# A minibinder against a TetR family regulator

The target is a TetR family transcriptional regulator from Pseudonocardia ammonioxydans.

Target sequence: MARKKSLDQGPVLRGQILARASELFYERGYAATSIRDIADAVEISSSTMYHHFTNKQEVLRSIVVGFMVDFNAATLPVLADGDRTVTDRLDEVIRIHIEMSDDRRPELLVGNPIRYALSVDEQEEGIALQARYHDAVLALVEEGRATGELDVRDAGIATMALLDMLNGIREWYAPDGRLDREEVVQDYIALARNLLRARDTAGTESTAATAAAR

Starting binder: MSISVYVEAARHFLGNAEGAAEFLLAAAQKVKEAGDESKREIARKLYDYLLWRYGRNPDFRELLELARELLA

The two are predicted to dock like this:
Amino acid sequence: MARKKSLDQGPVLRGQILARASELFYERGYAATSIRDIADAVEISSSTMYHHFTNKQEVLRSIVVGFMVDFNAATLPVLADGDRTVTDRLDEVIRIHIEMSDDRRPELLVGNPIRYALSVDEQEEGIALQARYHDAVLALVEEGRATGELDVRDAGIATMALLDMLNGIREWYAPDGRLDREEVVQDYIALARNLLRARDTAGTESTAATAAAR
Amino acid sequence: MSISVYVEAARHFLGNAEGAAEFLLAAAQKVKEAGDESKREIARKLYDYLLWRYGRNPDFRELLELARELLA
Repeated sequence: MARKKSLDQGPVLRGQILARASELFYERGYAATSIRDIADAVEISSSTMYHHFTNKQEVLRSIVVGFMVDFNAATLPVLADGDRTVTDRLDEVIRIHIEMSDDRRPELLVGNPIRYALSVDEQEEGIALQARYHDAVLALVEEGRATGELDVRDAGIATMALLDMLNGIREWYAPDGRLDREEVVQDYIALARNLLRARDTAGTESTAATAAAR
Repeated sequence: MSISVYVEAARHFLGNAEGAAEFLLAAAQKVKEAGDESKREIARKLYDYLLWRYGRNPDFRELLELARELLA
């Protein structure tokens, strides 16, 4: 009996496999979860599962790298958008960071103990993706310092402090806890602006006014 | 890209300084044992940072000495 192609569309099924695998790895442990266990949880045959993934390590890499690729696809264009003020881009990136950390929590929390199951090349790939995001945030802070939108003495130190604050949310934020997600987003935006001593709407107009005053 | 931004990314991806140190050792082993020279630059950068930050910490001492020998 032929299977319906619309129900077995590759990207949709692959995403379902990765989401369910992330939950199983997190709940049961990577070592305790087999590729067959994942297939059973998604309700597909082992043959169908092996069509998408050769082994468990490939599934793990796809979870970790796939989340980071999607995260960069959401954040990097915002960080690079020269038509927006530095502060506007910062606010939106903070929102994306927190919302994706919440919406894709199992994939995020397939955490550092499991990442050691990745090969050295796969770990290097993940590190490079993380570094691209960090470097883009540094570039934004450097731009804000140069335009006067941000008042930081050292962009590198400020960026490291900001990224530590943002990356740390996964250590304490529980989506079903007492704190509303929008409140957390707004609190983090306010904290980041204070950390960077942001000057509200100081961009092009403020720079032009300063030049005219000389 | 500055060394501190790259090392910071490694620390966050791998979850802590211990994770970054384990990656350093594995990368250095690839350099020495497999001849994978593509790992030398990242391993050297991580080694220099971790030595500077944790060089006097007994918990990292043996790992850093082994990494240095592997990268020699």

Every structure and binding outcome described here is a computational prediction, with nothing measured.

## The binder's first two helices

The first trial combines G19Q, K30R and D36K, and is predicted to be unfavorable for binding. Neither this variant nor the starting design docks convincingly, so contacts cannot explain the difference. The starting design remains the current lead.

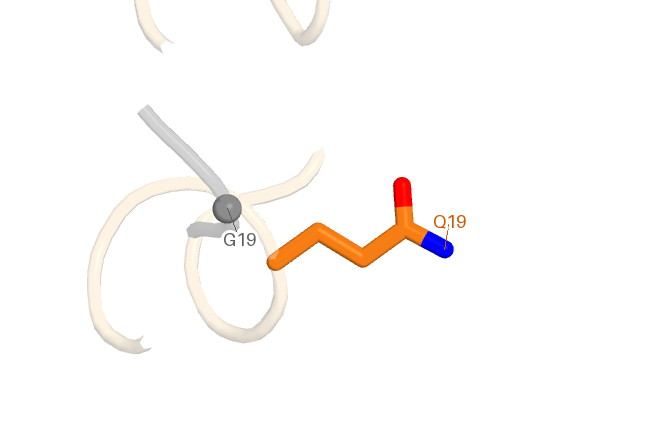
G19Q, with the old binder overlaid on the new pose and the old side chain gray, the new one orange, and no target residue (blue in these close-ups) near enough to draw. Each close-up shows one of several predicted models, with close polar atoms joined by dashes; a bond that most other predictions lack is treated as absent in the text.

L14F with A27I is expected to strengthen the complex, and becomes the current lead. A well-defined pose appears, with the binder's Phe14 against the target's Gln123 and Ile127, and its Ile27 against the target's Glu124. Both changes add nonpolar bulk that plausibly fills space along one target helix, though their contributions cannot be separated.

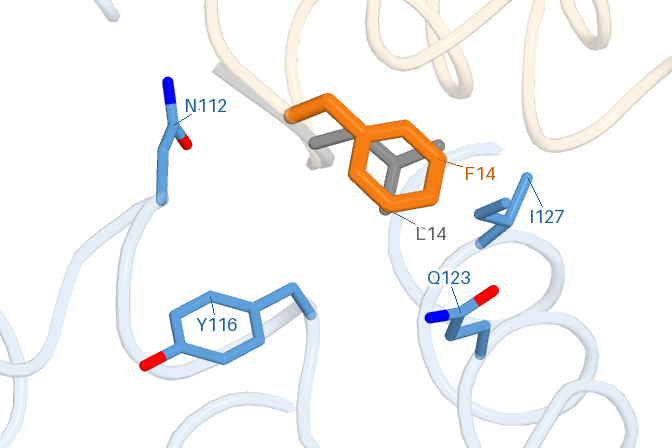
L14F with the target's Asn112, Tyr116, Gln123 and Ile127.

## Along helix 1

With A9Q and N16L, affinity probably sinks far below the current lead, and the pose becomes uncertain. The binder's Ala9 sits against the target's Gln130 and Ala131, while Asn16, in a loop, has no consistent partner. Glutamine may be too long for a spot where the two helices approach closely.

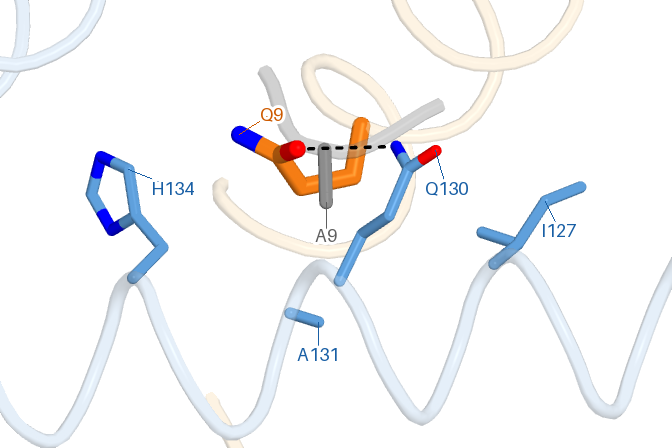
A9Q with the target's Ile127, Gln130, Ala131 and His134.

For this binder, Y6F, F13D and F23Y together are predicted to hinder binding severely, leaving no reliable pose. In the current lead, Phe13 nestles among the target's Val64, Met68, Arg115, Gln123, Gly126 and Ile127, with a backbone hydrogen bond to Arg115. Putting a small, charged aspartate into that partly greasy pocket is the likeliest problem. However, the binder's Tyr6 and Phe23 also touch Ile127, so removing a hydroxyl from one and adding it to the other could contribute.

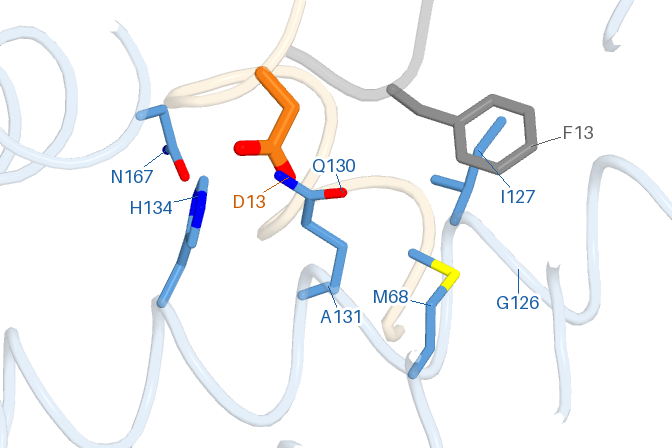
F13D, overlaid on the earlier pose, with target residues including Met68, Gly126, Ile127 and Gln130.

The modelled outcome of E8F, H12Y and F14T is a less stable complex, which no longer docks clearly. The binder's His12 hydrogen-bonds to the target's Asp164 and Asn167 and leans on His134, an arrangement the longer tyrosine may not reproduce. Threonine also gives up the binder's ring against the target's Gln123 and Ile127. Replacing the binder's Glu8, which touches the target's Met160, removes a like charge near Asp164, but any benefit is hidden.

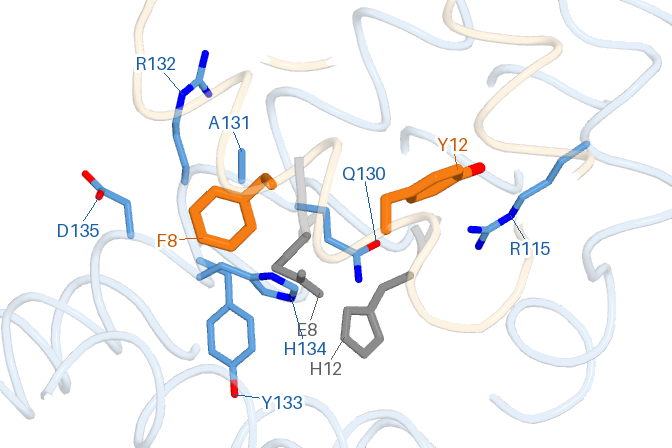
H12Y and E8F, overlaid on the earlier pose, with target residues including Arg115, Gln130, His134 and Asp135.

The combination of E8R, A9H and I27N is predicted to be highly unfavorable for binding, and the pose dissolves. Arginine at binder position 8 might complement the target's Asp164. But histidine puts a ring where Ala9 meets the target's Gln130 and Ala131, and asparagine replaces the nonpolar Ile27 beside the target's Glu124. Either could outweigh a better charge match.

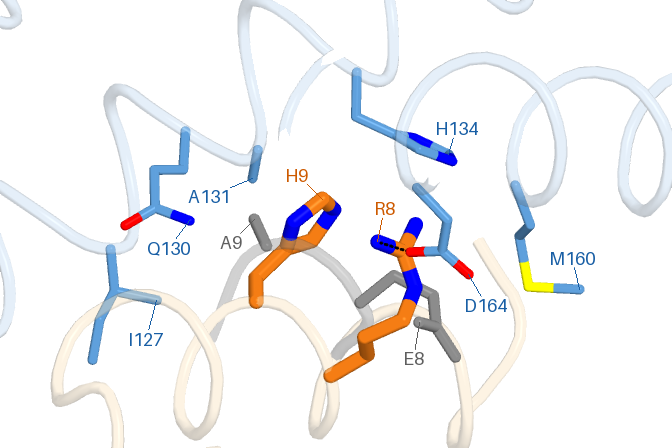
A9H and E8R with the target's Gln130, Ala131, Met160 and Asp164.

S2N, A9L and N16Y are expected to weaken the complex greatly, and the binder cannot be placed reliably. Its Ser2 only grazes the target's Asp135 and its Asn16 has no regular contact, so suspicion falls on position 9. Glutamine, histidine and leucine there all accompany large losses despite their different chemistry. That suggests a size limit, although none is tested alone.

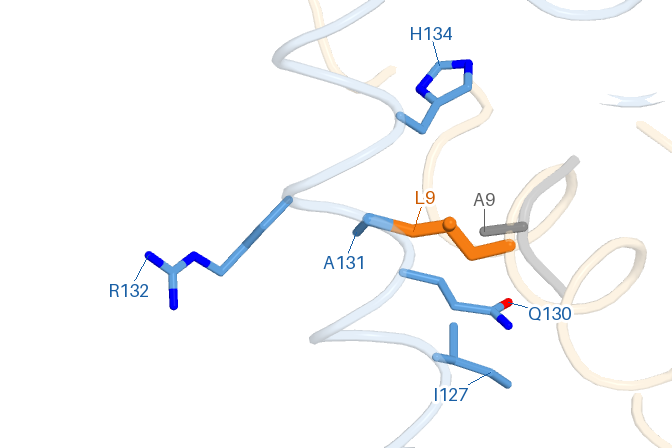
A9L with the target's Ile127, Gln130, Ala131, Arg132 and His134.

The affinity of the V5L, A10G and K39L variant probably falls far below the current lead, with no settled pose. Each change disturbs a contact: the binder's Val5 rests on the target's His134 and Asp135, Ala10 touches Ile127, and Lys39, on helix 3, forms a salt bridge with Glu124. Leucine cannot keep that bridge, and glycine both removes a methyl group and tends to loosen a helix.

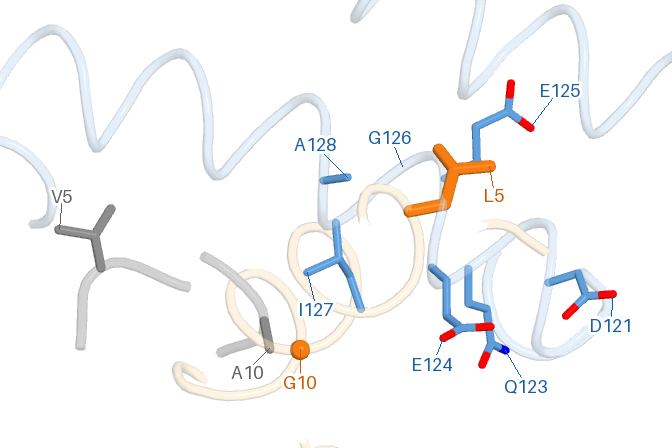
V5L and A10G, overlaid on the earlier pose, with target residues including Gln123, Glu124 and Ile127.

E8S with F13Y is predicted to hinder binding, and the docking is again ambiguous. Serine removes the binder's charge near the target's Asp164, but also shortens the side chain that reaches Met160. Tyrosine keeps the ring at binder position 13 while adding a hydroxyl, which may find neither room nor a partner near the target's Val64 and Met68.

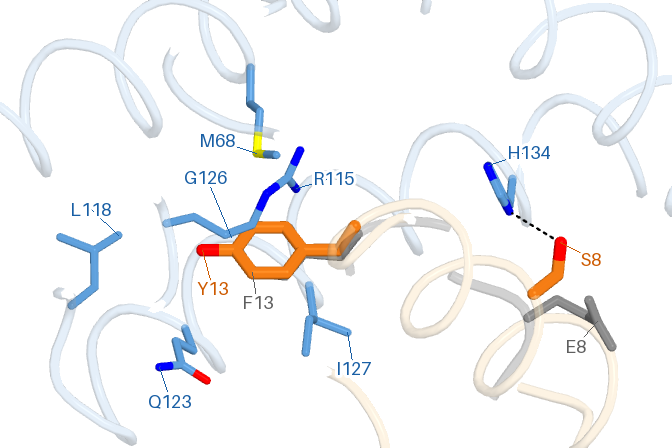
F13Y and E8S with target residues including Met68, Arg115, Ile127 and His134.

## Helix 2 and the edges of the interface

Together, S4A, E22R and K30R greatly stabilize the modelled complex, and this variant becomes the current lead. The binder's Arg30 keeps the salt bridge that lysine makes with the target's Asp121, though it loses contact with Val120. Arg22 brushes the target's Tyr116, where glutamate has no partner, and position 4 stays out of contact. The binder's Phe13 also gains the target's Leu118, and Phe14 gains Tyr116, suggesting a closer overall fit. K30R also appears in the first trial's weaker variant, so it cannot be credited alone.

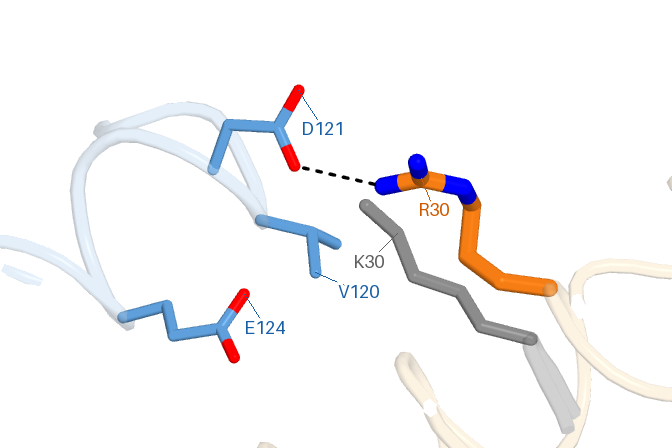
K30R with the target's Val120, Asp121 and Glu124.

M1P with A28V is predicted to be unfavorable for binding. The binder's Met1 lies against the target's Ala131, whereas proline touches Asp135 instead. Position 28 has no lasting target contact either way, so losing methionine's flexible, nonpolar reach is a plausible cause.

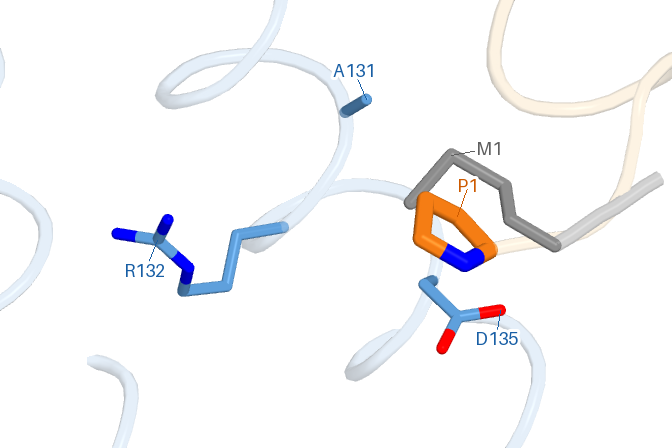
M1P with the target's Ala131, Arg132 and Asp135.

H12S with R22F is expected to weaken the complex. The binder's Ser12 hydrogen-bonds to the target's Gln130 and Asn167, but lacks histidine's bond to Asp164 and its packing against His134. Phe22 also loses arginine's light touch on the target's Tyr116. Hydrogen bonding alone may not replace a ring that also fills the site.

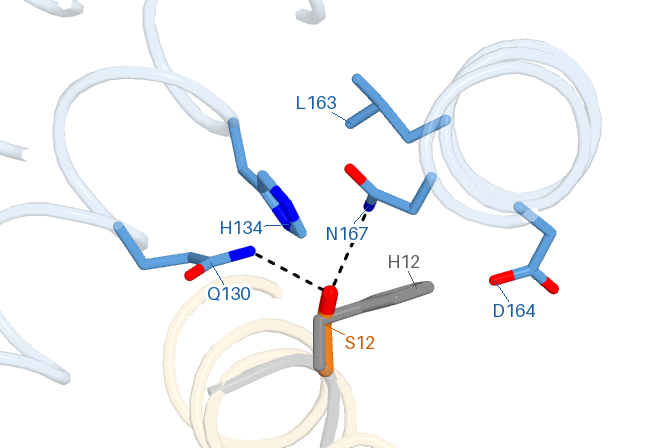
H12S with the target's Gln130, His134, Leu163, Asp164 and Asn167.

With A28V, A43L and L64I, affinity probably rises far above the current lead, and the variant takes its place. These residues lie on binder helices 2, 3 and 4, and none consistently touches the target before or after. Elsewhere, the binder's Val5 gains the target's Ala131 while Phe14 loses Ile127, which hardly explains so large a gain. Better packing within the binder may be responsible, but that is an inference.

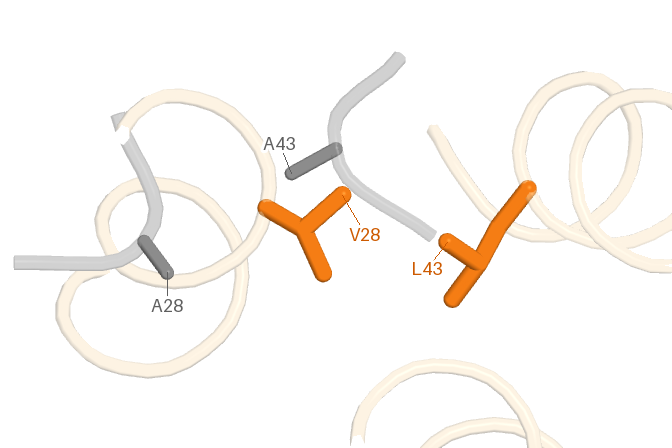
A28V and A43L, with no target residue near enough to draw.

## The acidic patches at Asp121, Glu124 and Asp164

R11Y, A26P and R30Q are predicted to hinder binding severely, and no dependable pose remains. The changes remove salt bridges at separate ends of the interface, from the binder's Arg11 to the target's Asp164 and from Arg30 to Asp121. Proline probably also distorts helix 2 just where the binder's Ala26 meets the target's Val120.

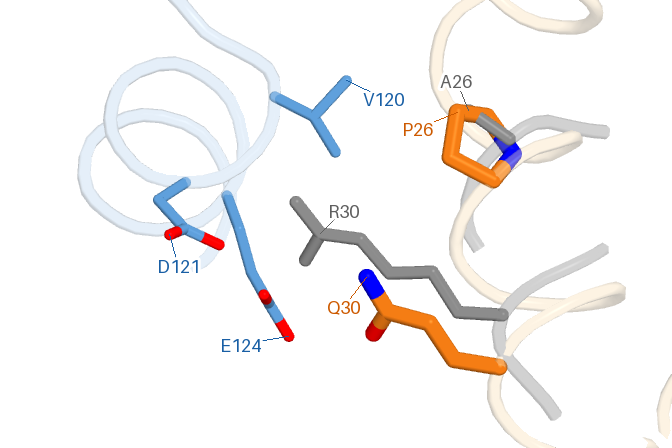
R30Q and A26P, overlaid on the earlier pose, with the target's Val120, Asp121 and Glu124.

The computed effect of R11Y, I27K and K45E is to destabilize the complex. Where the binder's Ile27 only skims the target's Val120 and Glu124, lysine lies against the first and forms a salt bridge with the second. But Tyr11 loses arginine's bridge to the target's Asp164, the binder's His12 slips off His134, and Ala26 leaves Val120. Binder position 45 stays out of contact. The new charge pair apparently does not repay these losses.

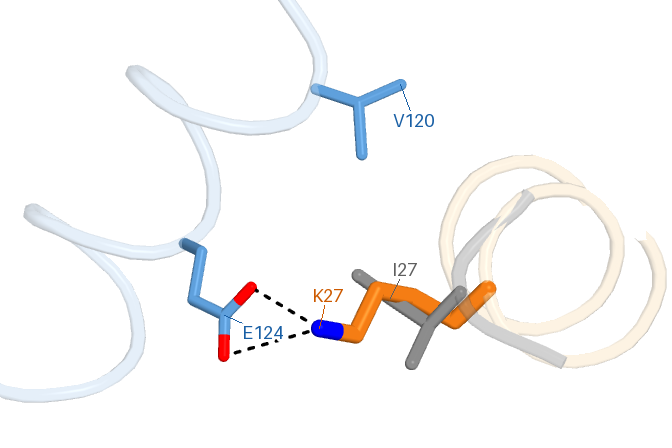
I27K with the target's Val120 and Glu124.

R11M, E18D and R53K are predicted to be strongly unfavorable for binding, leaving the pose unresolved. The latter two keep their charges and alter only faint contacts, from the binder's Glu18 to the target's Tyr116 and from Arg53 to Met160. Methionine, though, cannot form a salt bridge with the target's Asp164. Every variant lacking the binder's Arg11 fares worse, which points to that charge, although other changes always accompany its loss.

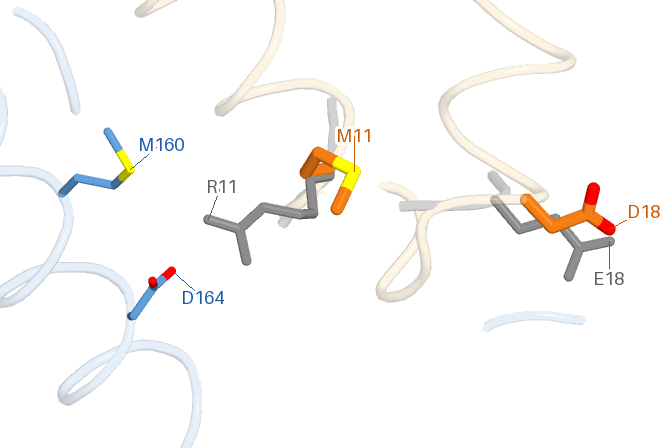
R11M and E18D, overlaid on the earlier pose, with the target's Met160 and Asp164.

## What the target wants

The best design carries S4A, L14F, E22R, A27I, A28V, K30R, A43L and L64I. It is predicted to bind far better than the starting design, through a confidently modelled interface.

Final binder: MSIAVYVEAARHFFGNAEGAARFLLAIVQRVKEAGDESKREILRKLYDYLLWRYGRNPDFRELIELARELLA

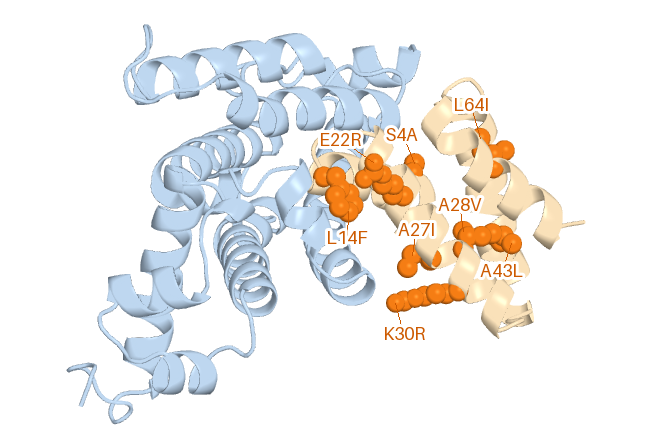
The whole final complex, with the target pale blue, the binder pale orange and side chains that differ from the start as orange spheres.

The predictions favor a binder whose first two helices present aromatic rings to the target's helical surface. Binder Phe13 fills the pocket by the target's Val64, Met68 and Ile127, Phe14 meets Arg115, Tyr116 and Gln123, and Tyr6 and Phe23 also cover Ile127. Small residues appear to suit the closest approaches, with binder Ala9, Ala10 and Ala26 against the target's Ala131, Ile127 and Val120 respectively. The binder's Met1 and Val5 add nonpolar contact around Ala131.

On the polar side, the predictions favor binder His12, hydrogen-bonded to the target's Asp164 and Asn167, and positive side chains at binder positions 11 and 30, facing Asp164 and Asp121. Larger nonpolar residues away from the interface may help too. They disfavor bulk at binder position 9, a charge or hydroxyl at 13, replacement of His12, loss of the salt bridges, and glycine or proline within the contacting helices. Because every trial combines changes, each of these preferences remains an inference.